# Reading an antibody interface with a LysM domain protein

The starting design is an antibody Fv modelled against loops and helices of a LysM peptidoglycan-binding domain-containing protein from an Anaerolineae bacterium. Every structure and binding outcome here comes from computer prediction rather than measurement.

Target: MQAKAEAAAQARDALGRGSQPVGTRGVLGGSERTHVVVAGDSLYKIAAHFYGNGNRWPEIFEANKDIIKNPRIIRPGQKLRIP

Starting design: VH: QVQLVESGGGLVQPGGSLRLSCAASGLTVSDYIMNWVRQAPGKGLEWVSVIFVSGRTKYADSVKGRFTISRHNSKNTLYLEMNSLRPEDTAVYYCARMPFSPDEIEAVWGQGTTVTVSS VL: DIQLTQSPSSLSASVGDRVTITCQASQDIDNFLNWYQQKPGKAPKLLIYDASKLQTGVPSRFSASGSGTDFTFTISSLQPEDIATYYCQHYDFSSGAYTTFGGGTKVEIK

Predicted starting complex, target first:
Amino acid sequence: MQAKAEAAAQARDALGRGSQPVGTRGVLGGSERTHVVVAGDSLYKIAAHFYGNGNRWPEIFEANKDIIKNPRIIRPGQKLRIP
Amino acid sequence: QVQLVESGGGLVQPGGSLRLSCAASGLTVSDYIMNWVRQAPGKGLEWVSVIFVSGRTKYADSVKGRFTISRHNSKNTLYLEMNSLRPEDTAVYYCARMPFSPDEIEAVWGQGTTVTVSS
Amino acid sequence: DIQLTQSPSSLSASVGDRVTITCQASQDIDNFLNWYQQKPGKAPKLLIYDASKLQTGVPSRFSASGSGTDFTFTISSLQPEDIATYYCQHYDFSSGAYTTFGGGTKVEIK
């Protein structure tokens, strides 16, 4: 997906404008972070973690329609783009 | 105390325009997925439009191209701009925050504002 | 688009009766279905979300079940304060439409 080889942050990334953790904080301008789904995740919880607002879960769903067909069903091991 | 208060309804002729407002208190409109729902006299509920936190919008087919949902974040207010009004748009219009899946269970509705489209 | 067909359109029952309302979706909607109660002159009130989950503060005589295309809403023992119109409501993210409502069921005490 990302031609600028985005770096995914698996740790608890703080949501910020164009910033990412040190492994990911240097990837700006067209870069994309990712999250590998673990047991107990939902799109709402992932959105709450990355954006501070679970109601932004549709943004994650729209960015991952090639992987997720039903927004209630995500599986451990899926690598989701976090826009 | 979360509250949504609609205003701006009234009598308008077919082909006319009207802007509805939904003033929010106790919630920040830009943090929630917000909806307009209408109810024609003696009829059921009909979803009209949604604005997502991202700012993306969707509309019922019956209003596409005629209605625009928007928000003004500093006024904490949701809007519905209605153009090319038709008699079938006559209804009570509610703004609403409706729940998502298991992690969000709160629903908040305003009292509604009445729009009458008649010659 | 998804259509919801609610049955019956109206019913009349005695206090204490079991009341059952059905909602049928035009295609599989998983459990993305809510139930609302609306009393005359009032905004709708959410009772059931995600097909079967009772909203906080809603009396336990209300229940619902179903998934896919067929959904059922039940009042186990009808009370005078339950006079209202009941709506099923679907939210759908896969089609781009956010939500739709059934036609409603008016419940009266005889």

H: and L: mark the binder's heavy and light chains, each numbered sequentially; unprefixed residues belong to the target. The first two heavy-chain loops lie along Asn53 to Glu59, while the third reaches Ser42, Tyr44 and Arg72. The light chain meets Trp57 and the loop from Asn70 to Arg72.

Each candidate is compared with the parent sequence, the best design so far. Its mutations carry forward only where stated.

## Around Trp57, Pro58 and Arg72

Q: H:Phe100 only grazes Trp57. What would you anticipate from tyrosine in its place?

A: Essentially no change in predicted binding. Tyrosine also just brushes Trp57, so its hydroxyl seems to add little.

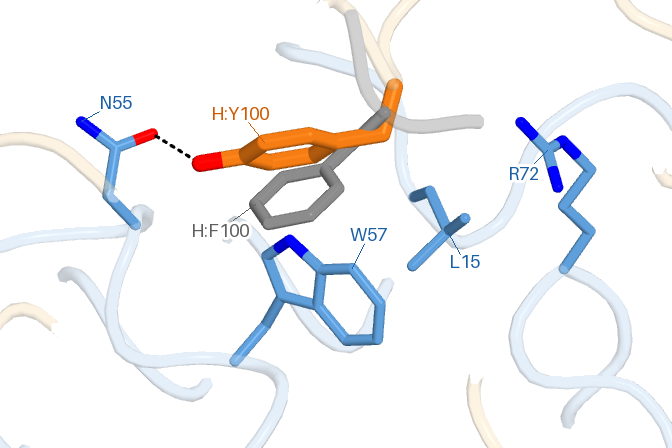
Tyrosine (orange) in place of H:Phe100 (gray, overlaid on the new pose), with target Asn55, Trp57 and Arg72 in blue. Each close-up shows one of several predicted models, with close polar atoms joined by dashes; the text follows the consensus of the predictions, so the two can differ.

Q: L:Phe32 rests against Asn70 and Arg72. Where does a candidate with aspartate in its place stand?

A: Ahead in predicted binding, and it becomes the parent sequence. Aspartate keeps contact with Arg72 and forms a salt bridge to it, the pose shifts, and H:Phe100 reaches Pro71. A negative charge probably suits this positive side chain better than a ring does.

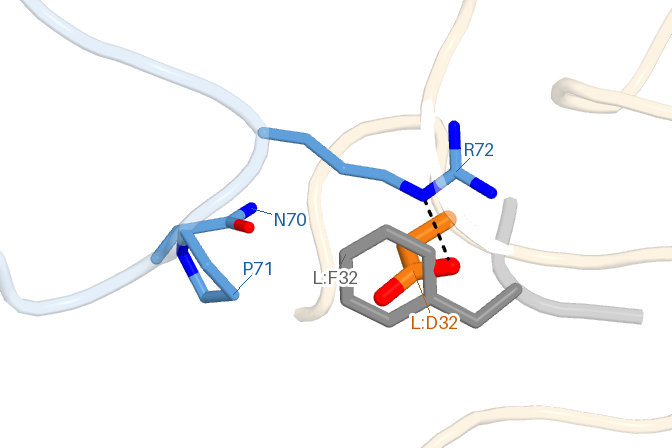
Aspartate in place of L:Phe32, with Asn70, Pro71 and Arg72.

Q: H:Phe52 lies against Pro58. Does isoleucine in its place make a weaker binder?

A: Yes, far weaker in the prediction. Isoleucine hardly reaches Pro58, H:Ile33 loses that proline, and H:Phe100 loses Pro71. A flat aromatic face likely covers the proline ring better than a short, branched chain.

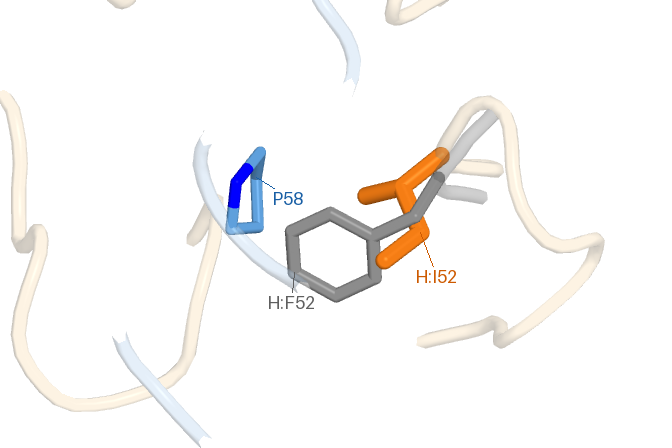
Isoleucine in place of H:Phe52, with Pro58.

Q: L:Asp32 has a salt bridge to Arg72. What would you expect from asparagine in its place?

A: A large predicted decline. Asparagine hydrogen-bonds to Arg72 in a shifted pose, where H:Pro102 gains Trp57 and H:Phe100 loses Pro71. The two side chains are nearly the same shape, which points to charge as the missing ingredient.

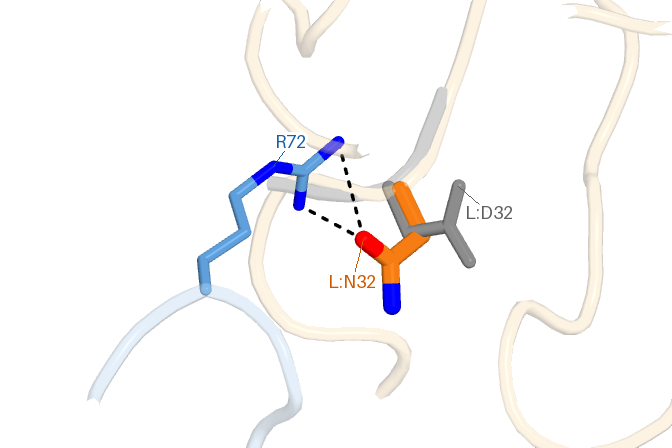
Asparagine in place of L:Asp32, with Arg72.

Q: Where does glutamine in place of L:Asp32, the partner of Arg72, leave the design?

A: Far behind the parent sequence in modelled binding. Glutamine hydrogen-bonds to Asn70 instead, the pose moves, and H:Phe100 again loses Pro71. This longer, neutral side chain apparently cannot replace the salt bridge.

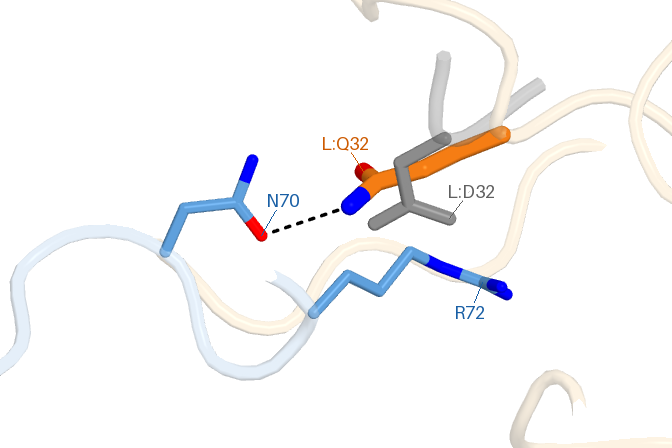
Glutamine in place of L:Asp32, with Asn70 and Arg72.

## The Asn55 and Arg72 loops

Q: H:Tyr32 leans on Asn55. Does asparagine in its place weaken binding?

A: No, binding is predicted to be stronger, and this becomes the parent sequence. Asparagine hydrogen-bonds to Asn55, while H:Asp103 loses contact with Tyr44. The gain could reflect either the new bond or the removal of a bulky ring.

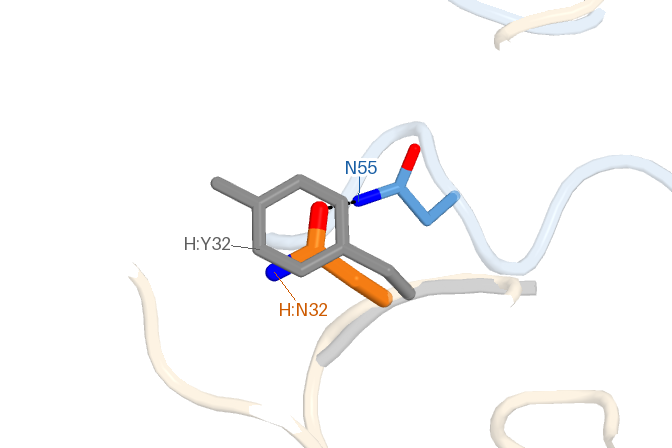
Asparagine in place of H:Tyr32, with Asn55.

Q: L:Asp32 still pairs with Arg72. What would you anticipate from serine in its place?

A: A large decline in computed binding. Serine makes no lasting contact, and H:Phe100 loses Trp57, Pro71 and its backbone hydrogen bond to Arg72. New contacts from H:Pro102, H:Asp103 and L:Tyr91 do not compensate. Serine is probably too short, as well as uncharged.

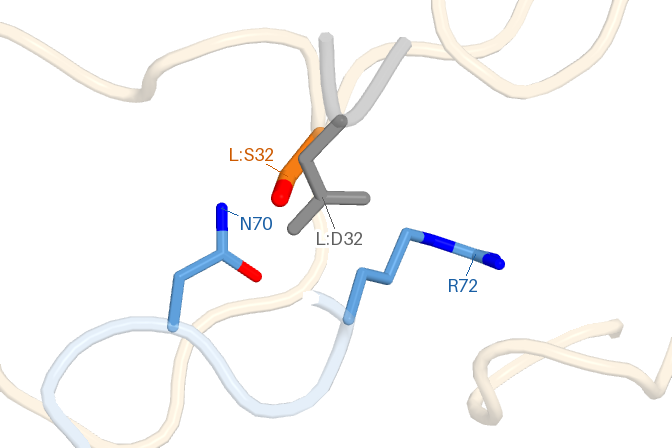
Serine in place of L:Asp32, with Asn70 and Arg72.

Q: H:Phe100 now touches Trp57, Pro71 and Arg72, and L:Asp32 pairs with Arg72. Where does a candidate stand with tyrosine in place of H:Phe100 and asparagine in place of L:Asp32?

A: Behind, by prediction. Tyrosine keeps only Trp57, and asparagine touches Arg72 without a salt bridge, although H:Pro102 and H:Asp103 gain contacts. The earlier single mutations suggest that the lost charge is the main cost.

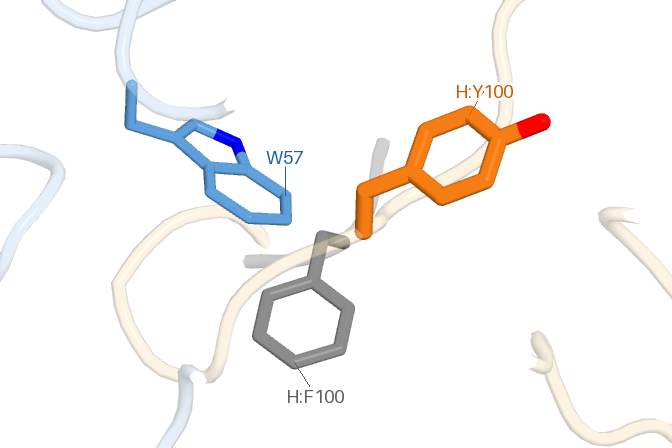
Tyrosine in place of H:Phe100, with Trp57.

Q: H:Val53 sits against Asn55 and Arg56. Is the binder weaker with methionine in its place?

A: Yes, it is predicted to be far weaker. The binder cannot be placed reliably, so there are no contacts to interpret. The longer side chain may simply not fit.

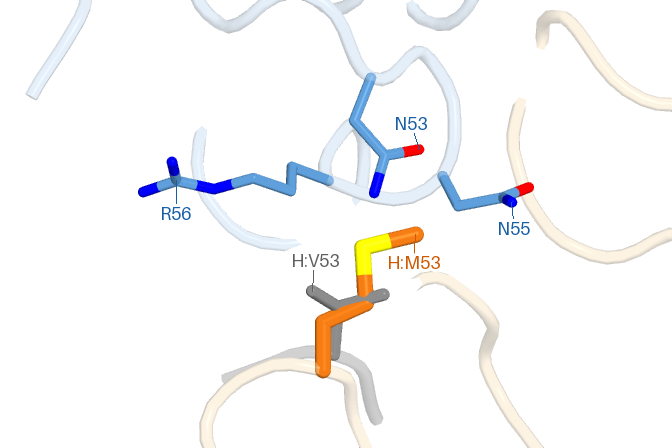
Methionine in place of H:Val53, overlaid on the earlier pose, with Asn53, Asn55 and Arg56.

Q: H:Ile33 contacts Pro58, and H:Phe100 contacts Trp57, Pro71 and Arg72. What would you expect from valine in place of H:Ile33 together with serine in place of H:Phe100?

A: A predicted decline. Valine only skims Asn55 and serine only skims Trp57, while H:Asp103 and H:Glu104 pick up contacts. Both mutations remove hydrophobic surface, a likely cost that cannot be assigned to either alone.

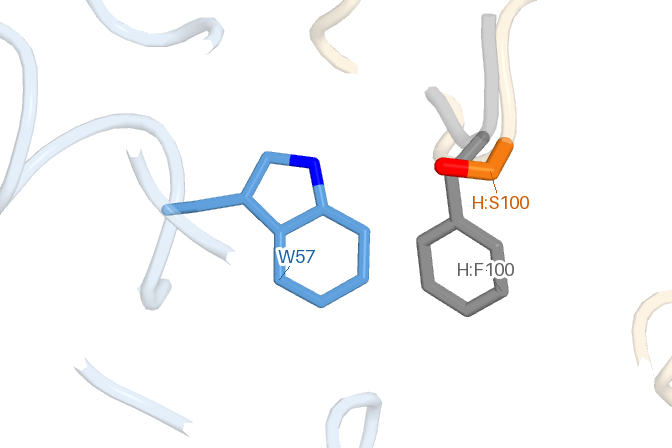
Serine in place of H:Phe100, with Trp57.

Q: H:Asn32 hydrogen-bonds to Asn55. Where does leucine in its place stand?

A: Level with the parent sequence in predicted binding. Leucine scarcely meets Asn55, while H:Asp103 gains Ser42, Tyr44 and Lys45. The hydrogen bond therefore looks dispensable, and the earlier gain may owe more to removing tyrosine.

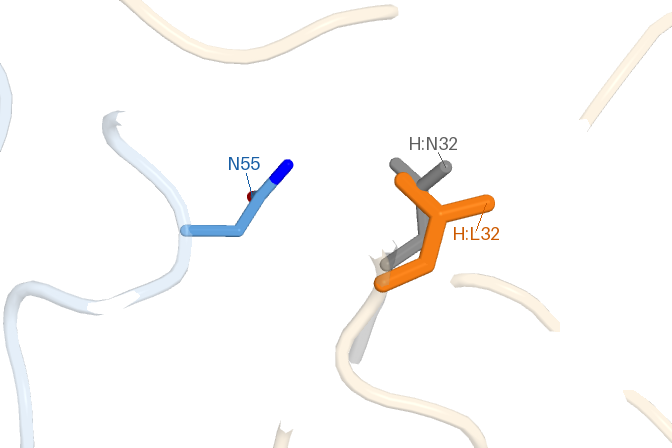
Leucine in place of H:Asn32, with Asn55.

## The third loop of each chain

Q: H:Asp103 has no stable target contact, and L:Asn31 just brushes Arg72. Is binding weaker with glutamate in place of H:Asp103 and serine in place of L:Asn31?

A: It is predicted to be stronger, in fact, and both mutations join the parent sequence. Glutamate lies against Arg17 and forms a salt bridge, while serine makes no lasting contact. The acid's extra reach is a plausible explanation, though neither mutation is tested alone.

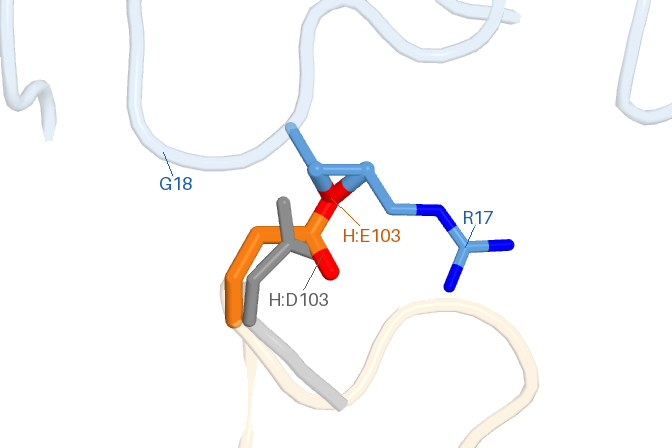
Glutamate in place of H:Asp103, with Arg17 and Gly18.

Q: L:Phe93 nestles against Trp57, Phe61 and Pro71. What would you anticipate from isoleucine in its place?

A: A decline in modelled binding. The pose shifts, and isoleucine keeps Trp57 and Phe61 but trades Pro71 for Pro58. The ring probably spans this hydrophobic patch better.

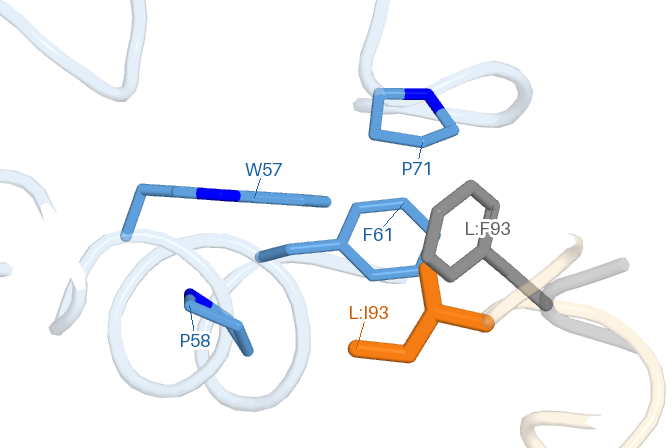
Isoleucine in place of L:Phe93, with Trp57, Pro58, Phe61 and Pro71.

Q: H:Ile105 touches Tyr44, while H:Glu106 has no regular partner on the target. Where does a candidate with proline in place of each stand?

A: About level, by prediction. H:Pro105 grazes Tyr44 and Asn55, and H:Pro106 stays unengaged. In the shifted pose, H:Glu103 gains Ser42 and Tyr44 and H:Glu104 hydrogen-bonds to Trp57, perhaps offsetting the loss of isoleucine.

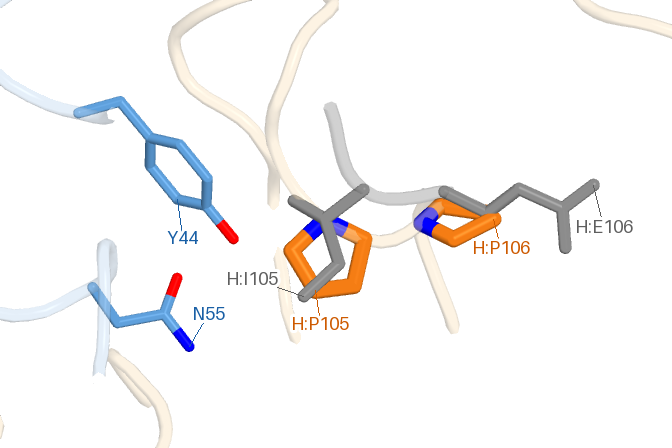
Prolines in place of H:Ile105 and H:Glu106, with Tyr44 and Asn55.

Q: L:Ala97 makes no persistent contact with the target. Does proline in its place weaken binding?

A: No, predicted binding is equivalent. Proline does not engage the target either, which probably explains the tolerance.

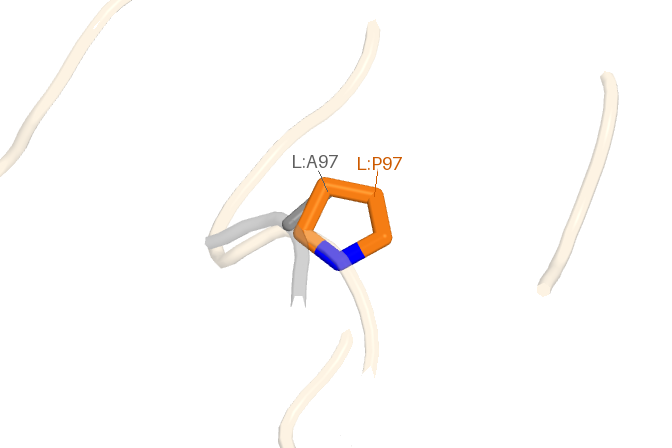
Proline in place of L:Ala97, with no target residue close enough to show.

Q: H:Glu103 forms a salt bridge with Arg17. What would you expect from tyrosine in its place?

A: A predicted decline. Tyrosine settles against Ser42, Tyr44 and Lys45, the pose shifts, and H:Phe100 loses its backbone hydrogen bond to Arg72. The charge pair seems worth more than the ring's new contacts.

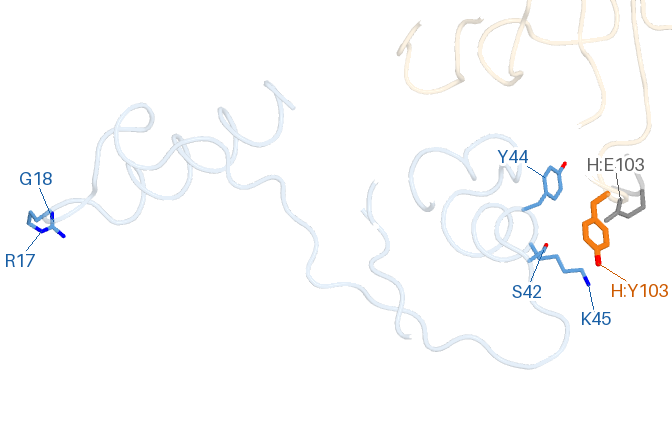
Tyrosine in place of H:Glu103, with Arg17, Ser42, Tyr44 and Lys45.

Q: H:Phe100 touches Trp57, Pro71 and Arg72, with backbone hydrogen bonds to Arg17 and Arg72, and H:Ile105 touches Tyr44. Where does the design stand with histidine in place of H:Phe100 and proline in place of H:Ile105?

A: Level in computed binding. Histidine lies against Tyr44 and hydrogen-bonds to Asn55 and Trp57, while proline holds no contact. The pose moves, H:Pro102 and H:Glu103 gain contacts, and L:Phe93 loses Pro71. One arrangement appears to substitute for another.

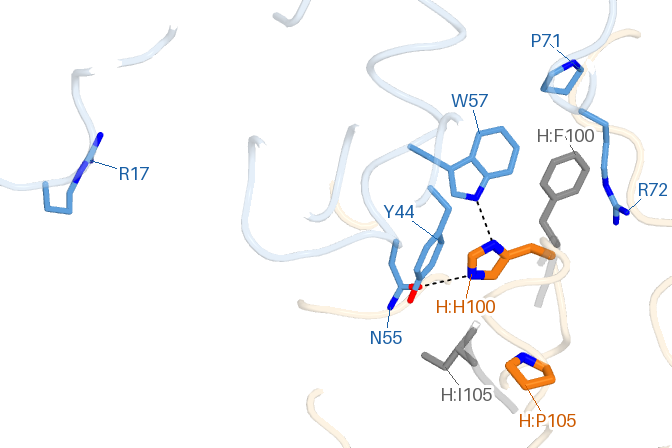
Histidine in place of H:Phe100 and proline in place of H:Ile105, with Tyr44, Asn55, Trp57 and Arg72.

## The whole interface

The best design has asparagine in place of H:Tyr32, glutamate in place of H:Asp103, serine in place of L:Asn31 and aspartate in place of L:Phe32. It is predicted to bind far better than the start, and its interface is modelled with confidence.

Final design: VH: QVQLVESGGGLVQPGGSLRLSCAASGLTVSDNIMNWVRQAPGKGLEWVSVIFVSGRTKYADSVKGRFTISRHNSKNTLYLEMNSLRPEDTAVYYCARMPFSPEEIEAVWGQGTTVTVSS VL: DIQLTQSPSSLSASVGDRVTITCQASQDIDSDLNWYQQKPGKAPKLLIYDASKLQTGVPSRFSASGSGTDFTFTISSLQPEDIATYYCQHYDFSSGAYTTFGGGTKVEIK

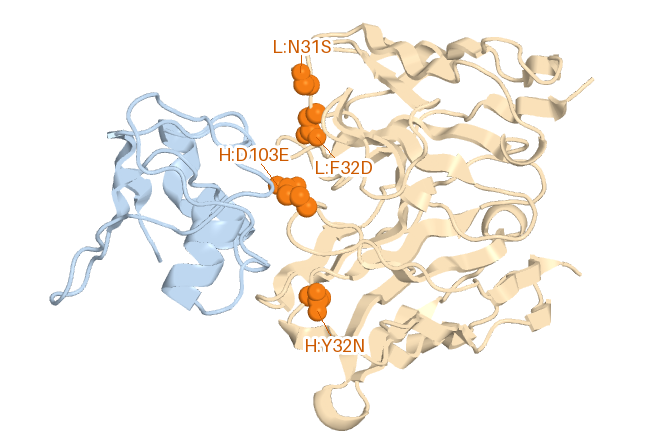
The final complex, with the target pale blue, the binder pale orange and the mutated side chains as orange spheres.

The predictions favor acidic side chains facing Arg72 and Arg17. The clearest case is L:Asp32 at Arg72, where every neutral alternative tried fares worse. H:Glu103 pairs with Arg17, and L:Asp50, which is never varied, bridges both arginines.

They also favor aromatic rings at H:Phe52, over Pro58, and at L:Phe93, against Trp57, Phe61 and Pro71. H:Phe100 spans Trp57, Pro71 and Arg72, though other rings are tolerated there in some settings. Beside Asn55, they prefer compact H:Val53, and asparagine or leucine over tyrosine at H:32.

The mutations to avoid, by these predictions, are those that neutralize L:Asp32, exchange H:Glu103 for tyrosine, swap H:Phe52 or L:Phe93 for isoleucine, lengthen H:Val53 to methionine, or shrink H:Ile33 and H:Phe100 together.